Q: A helical phenylalanine, touched by both chains of an antibody Fv, marks this site on an SOS-response transcriptional repressor.

The target is: MPYLNLKGEMAKRNVHIEDISKLLDLHRNSVANKINGKSSFSISEAFKIRNAFFAGEDIEYLFKKE

The starting Fv is: VH: EVQLVESGGGLVQPGGSLRLSCAASGFTSKLTQDHWVRQAPGKGLEWVASISPFFDEISYADSVKGRFTISADTSKNTAYLQMNSLRAEDTAVYYCARAIIYSEYGLAMDYWGQGTLVTVSS VL: DIQMTQSPSSLSASVGDRVTITCRASQSISSYLAWYQQKPGKAPKLLIYSASSLQSGVPSRFSGSRSGTDFTLTISSLQPEDFATYYCQQSYSDVWTFGQGTKVEIK

The two are predicted to dock like this:
Amino acid sequence: MPYLNLKGEMAKRNVHIEDISKLLDLHRNSVANKINGKSSFSISEAFKIRNAFFAGEDIEYLFKKE
Amino acid sequence: EVQLVESGGGLVQPGGSLRLSCAASGFTSKLTQDHWVRQAPGKGLEWVASISPFFDEISYADSVKGRFTISADTSKNTAYLQMNSLRAEDTAVYYCARAIIYSEYGLAMDYWGQGTLVTVSS
Amino acid sequence: DIQMTQSPSSLSASVGDRVTITCRASQSISSYLAWYQQKPGKAPKLLIYSASSLQSGVPSRFSGSRSGTDFTLTISSLQPEDFATYYCQQSYSDVWTFGQGTKVEIK
């Protein structure tokens, strides 16, 4: 249940967990758990991430689990 | 033709329960978030709860946490609000709304039902 | 919770007037702000999303703007059908909140 498309786009654009941690004001462990599917991003977090680092990408694509 | 239809409102005694339904039809988008918004007589709008099946996300206003439960049956395109331990201050018109606008800055509730009245009175 | 404070609570204006309604967020919400119109006995109707984007079918006399945490809804030339209560609403957090509303009365 990880966010595989998100992880791939992070790698392509050199976006790190720390960048998302700063953006969302969350501890990096919390962000790592979300990215790896141990917990979920909220829809508001998803829009913030897309707008900050992945402009032009579709939310459904980025945050699809599977 | 896009439509949201609420049902299940009525008169109930304090401490009682009601289940509201919001049946959606005519929608083609799969990325949706269903909301309940209420309005007490002569008062403003109060957001109550939301569910987004895509994100496995449920959120509640503090005023209803522990008493209300939102759920969805995506196969029926229907959202529900189970209201328990009802109080006089829960008296309101309950609107369902669907956020579908997929804009750069989040969702907005662009589709609304016409509301169902819940009256909590002895 | 993010508080949304609307000003004024009510106003009276004449047909043709420019009307301005202000909404202030208690913290930064970027442009995650919508404006709704509600007429008596009716469901709310979306006017503006993303702070300044006009919803389809809404007359161009409505516009929205943002300056920091201050958001403005403007009606450039008030029409009789604009008698209503207006609400701002933030979608920045997981818990959505409305402003308390601004009632516009036409005289």
């Amino acid at each position: 249940m990880p966010y595989l498309n998100l992880k791939g786009e992070m790698a392509k654009r050199n976006v790190h967990i720390e960048d998302i941690s700063k953006l969302l004001d969350l501890h990096r462990n919390s962000v790592a758990n979300k990215i790896n599917g141990k917990s979920s991003f909220s829809i508001s977090e998803a829009f913030k991430i897309r707008n900050a680092f992945f402009a032009g990408e579709d939310i459904e694509y980025l945050f699809k689990k599977e | 033709e896009v439509q949201l239809v609420e049902s299940g409102g009525g008169l109930v005694q304090p401490g009682g329960s009601l289940r509201l339904s919001c049946a959606a039809s005519g929608f083609t988008s799969k990325l949706t978030q269903d909301h309940w918004v209420r309005q007490a007589p002569g008062k403003g709008l109060e957001w109550v709860a939301s569910i987004s099946p895509f994100f496995d996300e449920i959120s509640y206003a503090d005023s209803v946490k522990g008493r209300f439960t939102i759920s969805a049956d995506t196969s029926k395109n229907t959202a529900y609000l189970q209201m328990n331990s009802l109080r006089a201050e829960d008296t309101a018109v309950y609107y369902c709304a669907r956020a579908i606008i997929y804009s750069e800055y989040g969702l907005a509730m662009d589709y609304w039902g016409q509301g169902t009245l819940v009256t909590v009175s002895s | 919770d993010i508080q949304m404070t609307q000003s004024p609570s009510s106003l009276s204006a004449s047909v043709g007037d420019r009307v301005t309604i202000t909404c202030r967020a208690s913290q930064s919400i970027s442009s995650y702000l919508a404006w709704y119109q509600q007429k008596p006995g009716k469901a709310p109707k979306l006017l503006i999303y993303s702070a300044s984007s006009l919803q389809s079918g809404v007359p161009s006399r409505f516009s929205g703007s943002r300056s920091g945490t201050d958001f403005t809804l403007t009606i450039s030339s008030l029409q009789p059908e604009d008698f209503a209560t207006y609400y701002c609403q933030q979608s920045y957090s997981d818990v959505w909140t409305f402003g308390q509303g601004t009632k516009v009365e036409i005289k």

How should I read what follows?

A: Every structure and binding effect here is computed, not measured. Numbering is sequential along each chain. Binder residues are marked heavy or light; the rest, including that phenylalanine, Phe47, are the target's.

Q: What does light Y92W do in CDR-L3?

A: It ties with the parent sequence in silico and is not kept. Both rings lie against Lys48; the tryptophan adds backbone hydrogen bonds with Ser44 and Lys48, to no evident benefit.

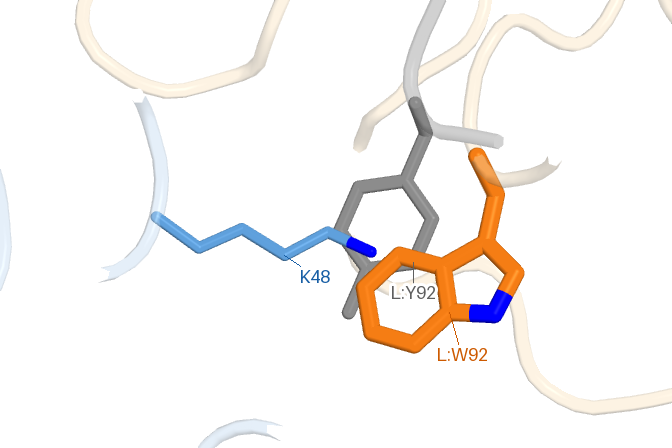
Light Y92W beside Lys48, with the old side chain gray, the new orange and target residues blue. Throughout, dashed lines are the polar contacts of just the one model drawn; a bond that most other predictions lack is treated as absent in the text.

Q: And heavy F55Y, in CDR-H2?

A: This candidate underperforms in silico. Heavy Phe55 nestles among Ser42, Ile43, Ala46, Ile59 and Phe63. The variant has no dependable placement, but that largely nonpolar patch may leave no room or partner for a hydroxyl.

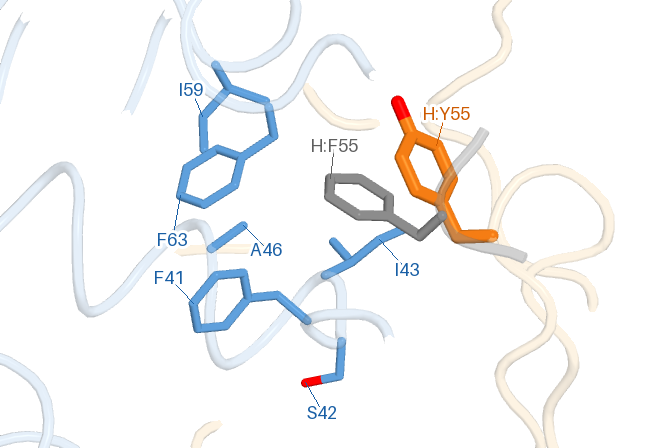
Heavy F55Y among Phe41, Ser42, Ile43, Ala46, Ile59 and Phe63.

Q: What about heavy F55G with heavy L107M?

A: The pair underperforms in silico, and its binding mode is uncertain. Glycine removes the ring from that patch, while flexible methionine replaces a CDR-H3 leucine resting on Ile43 and Phe47. Either could be costly.

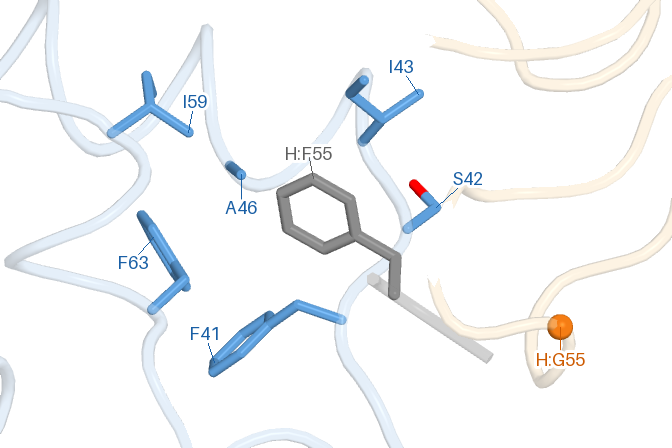
Heavy F55G overlaid on the earlier pose, near Ile43, Ala46 and Phe63.

Q: Heavy Y105S with light Y92I?

A: In silico they underperform. Heavy Tyr105 only grazes Asn51, whereas light Tyr92 lies against Lys48. Both rings disappear, and without a reliable model the loss cannot be assigned.

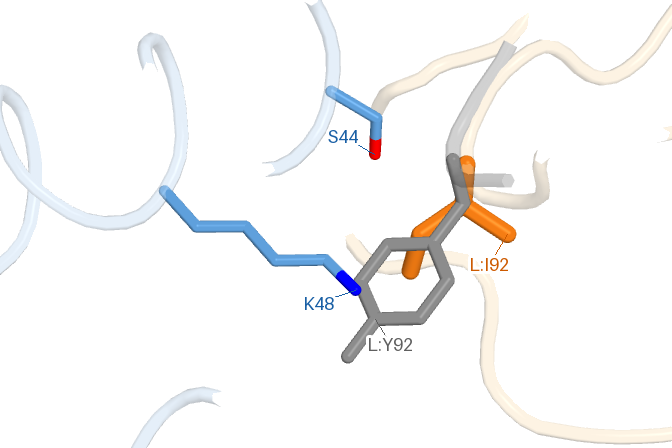
Light Y92I near Ser44 and Lys48.

Q: How does heavy E57S fare?

A: It outperforms in silico and becomes the parent sequence. The CDR-H2 glutamate touches Ser42 and hydrogen-bonds to the Ile43 backbone; serine merely brushes Ile43. Fewer contacts don't explain a gain, though confining a charged group there may cost more than its bond repays.

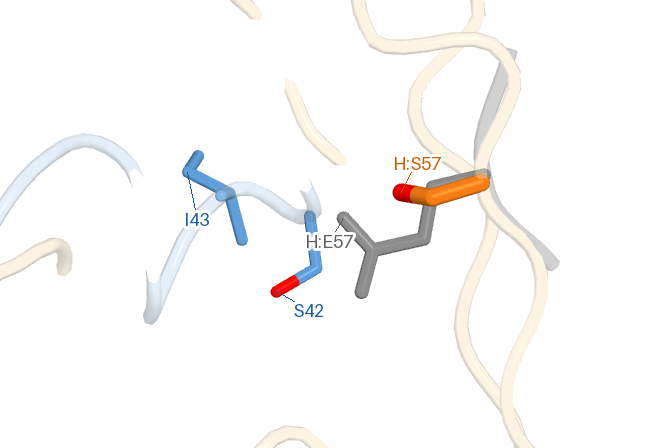
Heavy E57S beside Ser42 and Ile43.

Q: And heavy E104L, in CDR-H3?

A: It comes out level in silico, so the glutamate stays. Both residues hydrogen-bond to Asn51 through the backbone, which suggests the charge is dispensable.

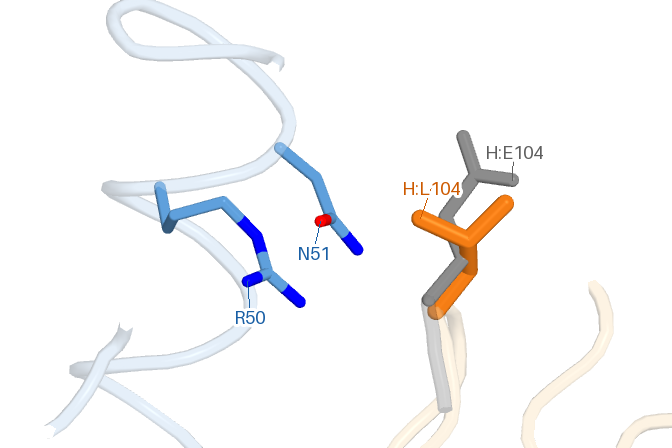
Heavy E104L beside Arg50 and Asn51.

Q: Heavy F55V with heavy Y102T?

A: This candidate underperforms badly in silico and cannot be placed with confidence. Heavy Tyr102 has no lasting target contact, so I suspect valine is too short to replace the ring against Ile43 and Phe63, though neither swap is isolated.

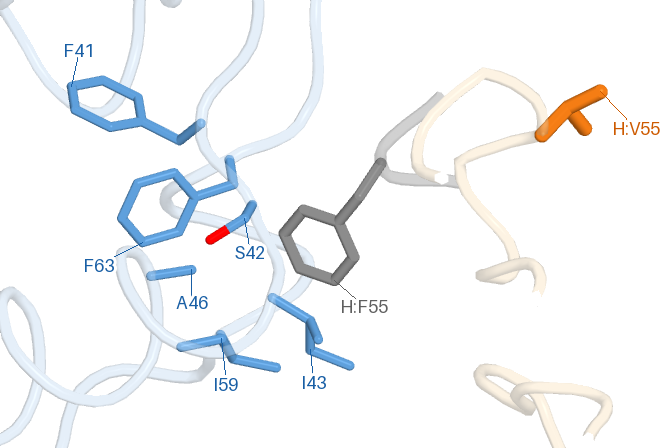
Heavy F55V overlaid on the earlier pose, near Ile43, Ala46 and Phe63.

Q: What comes of heavy F55Q with light Y32H?

A: They underperform by a wide margin in silico, leaving the pose unresolved. Glutamine brings a polar amide to the nonpolar patch. Histidine may fail to reproduce the CDR-L1 tyrosine's contact with Phe47 and hydrogen bond to Asn51.

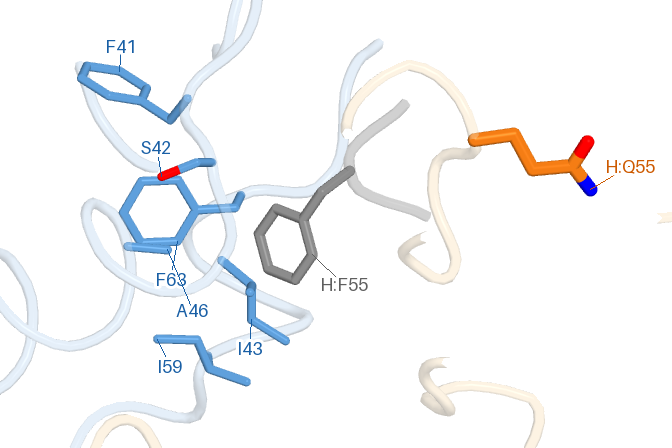
Heavy F55Q overlaid on the earlier pose, near Ile43, Ala46 and Phe63.

Q: Heavy Q33E with light S93L?

A: Together they underperform in silico. In CDR-H1, glutamate meets Ile43 as glutamine does, while light position 93 shifts from skimming Ser44 to skimming Lys48. Light Asp94 ends up near Glu45, and those like charges may repel.

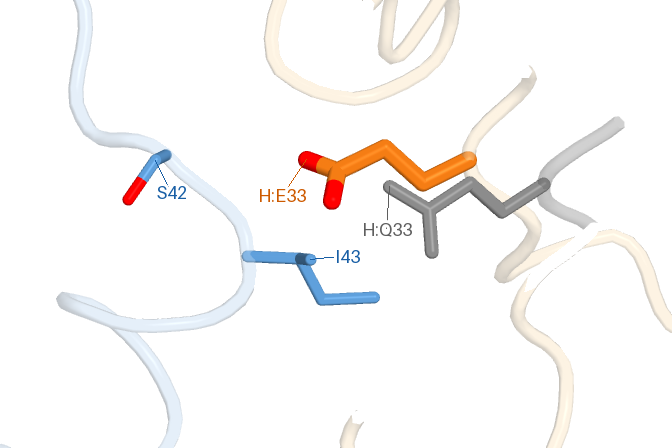
Heavy Q33E beside Ser42 and Ile43.

Q: Heavy S103G with light Y92W?

A: This combination outperforms in silico and is the new parent sequence. Glycine gives up serine's backbone hydrogen bond to Arg50, and heavy Tyr102 settles against Phe47. Tryptophan keeps the Lys48 contact, its backbone bond moving from Lys48 to Ser44. Since light Y92W alone is neutral on the starting design, glycine may help by letting CDR-H3 adjust, perhaps jointly with the tryptophan.

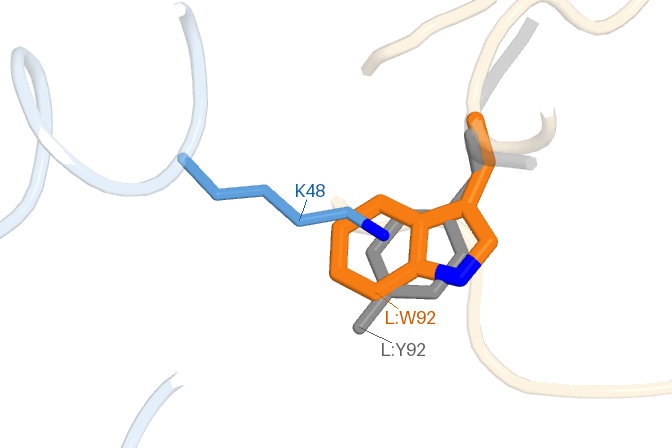
Light Y92W against Lys48.

Q: What does heavy E104D do?

A: Aspartate underperforms in silico. The backbone bonds to Arg50 and Asn51 persist, but heavy Tyr102 leaves Phe47 and heavy Leu31 leaves Ile59. With leucine tolerated here earlier, the shorter side chain may be altering the loop's shape.

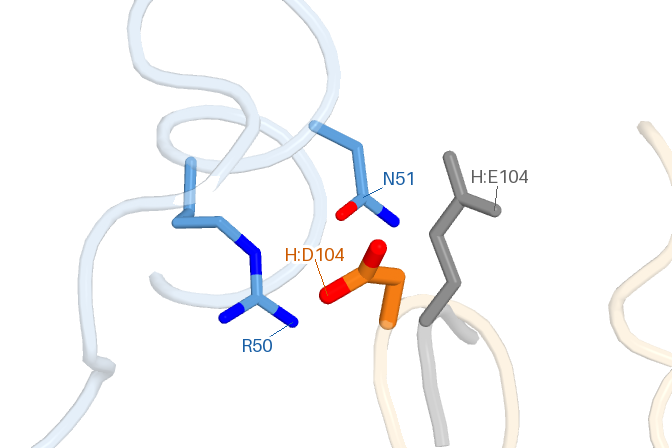
Heavy E104D beside Arg50 and Asn51.

Q: Heavy L31D with heavy F54L?

A: The candidate underperforms in silico. Aspartate trades a nonpolar contact with Ile59 for a place beside the like-charged Glu60. Heavy Phe54 covers Glu60 and Phe63, whereas leucine hardly reaches Glu60. Both changes plausibly hurt.

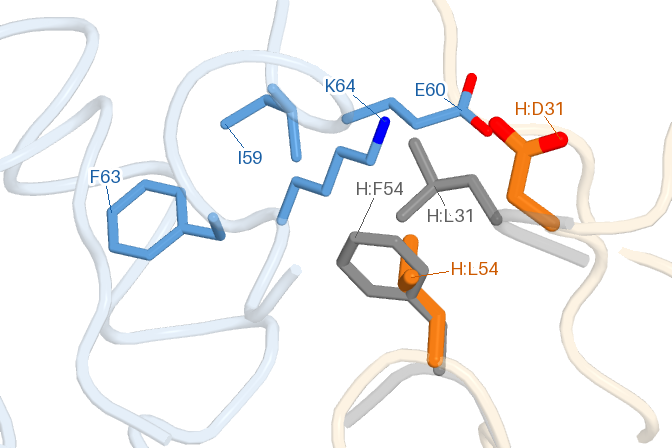
Heavy L31D and F54L near Ile59, Glu60, Phe63 and Lys64.

Q: And heavy F54L with heavy G106W?

A: In silico, this pair underperforms severely. Leucine holds no stable target contact, and tryptophan, despite its bulk, only grazes Phe47 as glycine does. Heavy Ile101 reaches Phe47 while heavy Tyr102 lets go, suggesting CDR-H3 rearranges.

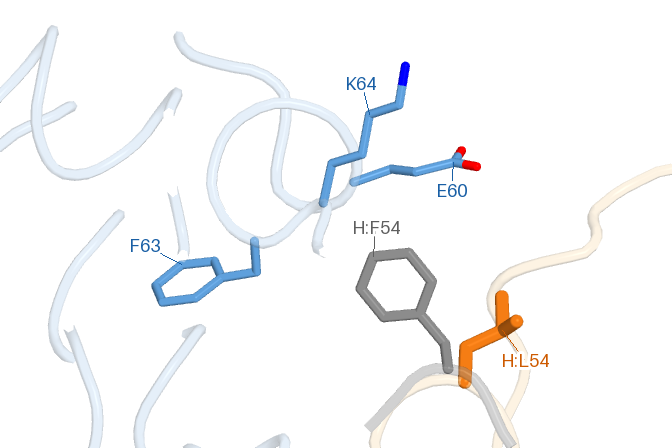
Heavy F54L near Glu60, Phe63 and Lys64.

Q: Heavy Q33E with heavy F55L?

A: These swaps outperform in silico, and both enter the parent sequence. Glutamate sits more firmly against Ile43 than glutamine does. Leucine loses Ala46 but keeps Ser42, Ile43 and Phe63, and gains a backbone hydrogen bond with Lys65; heavy Asp56 gains one with Ser40. A compact hydrophobic side chain may let CDR-H2 sit closer, but neither swap earns the credit alone.

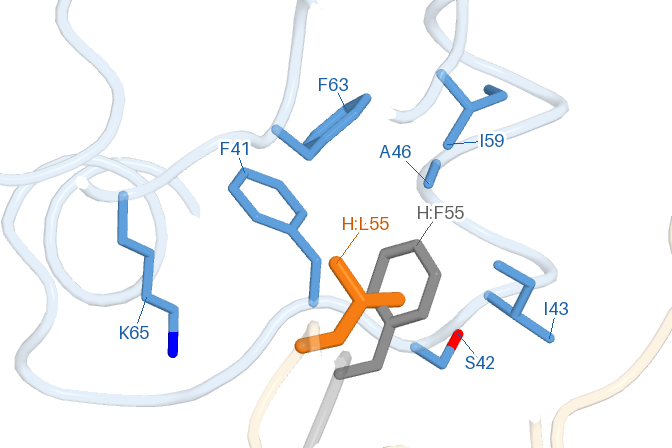
Heavy F55L among Ser42, Ile43, Phe63 and Lys65.

Q: Heavy F54V with heavy D56Q?

A: They underperform sharply in silico. Valine loses the ring's hold on Glu60 and Phe63. Neutral glutamine keeps the backbone bond to Ser40 but forfeits aspartate's salt bridge with Lys65. Both losses probably contribute.

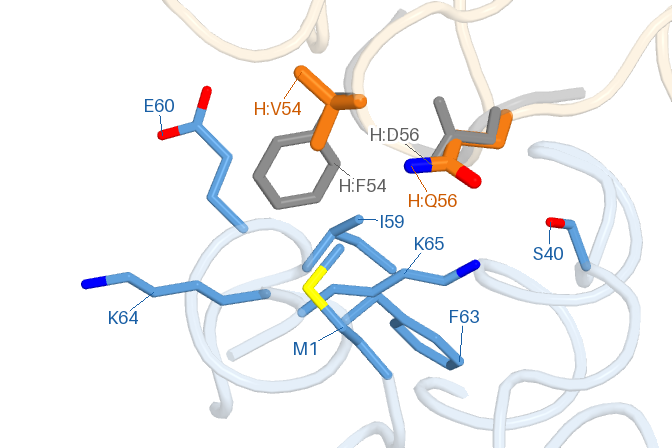
Heavy F54V and D56Q near Ser40, Glu60, Phe63 and Lys65.

Q: Heavy L107G with light W92Y?

A: This candidate underperforms greatly in silico. Glycine abandons leucine's contacts with Ile43 and Phe47, while tyrosine retains Lys48 but loses the backbone bond to Ser44. Given the earlier tie at light 92, the missing leucine is the likelier cause.

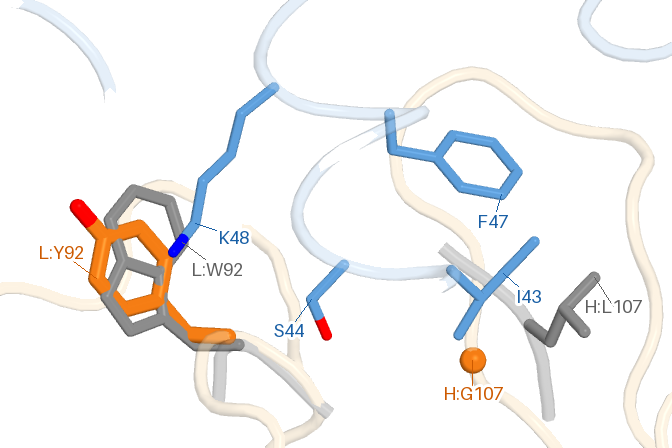
Heavy L107G and light W92Y near Ile43, Ser44, Phe47 and Lys48.

Q: Which design is best overall?

A: The one carrying heavy Q33E, F55L, E57S and S103G with light Y92W. It far outperforms the start in silico, with a confidently modelled interface.

Its sequence is: VH: EVQLVESGGGLVQPGGSLRLSCAASGFTSKLTEDHWVRQAPGKGLEWVASISPFLDSISYADSVKGRFTISADTSKNTAYLQMNSLRAEDTAVYYCARAIIYGEYGLAMDYWGQGTLVTVSS VL: DIQMTQSPSSLSASVGDRVTITCRASQSISSYLAWYQQKPGKAPKLLIYSASSLQSGVPSRFSGSRSGTDFTLTISSLQPEDFATYYCQQSWSDVWTFGQGTKVEIK

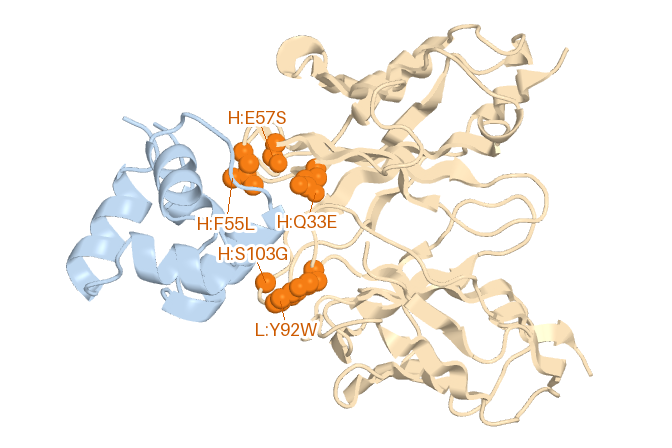
The final complex, target pale blue and binder pale orange, with changed side chains as orange spheres.

Q: What does this target want from a binder?

A: The predictions favor hydrophobic cover over Ile43, Phe47, Ile59 and Phe63. Leucine at heavy 55 and phenylalanine at heavy 54 meet Phe63, leucine at heavy 107 spans Ile43 and Phe47, and leucine at heavy 31 reaches Ile59. Light Tyr32 touches Phe47 and hydrogen-bonds to Asn51, an aromatic at light 92 lies against Lys48, and heavy Asp56 pairs with Lys65. Small residues appear to suit heavy 57 and 103.

They disfavor tyrosine at heavy 55 and aspartate at heavy 104. On the weaker evidence of paired swaps, they also argue against short or polar residues at heavy 55, shrinking heavy 54 or 107, and placing an acid beside Glu60.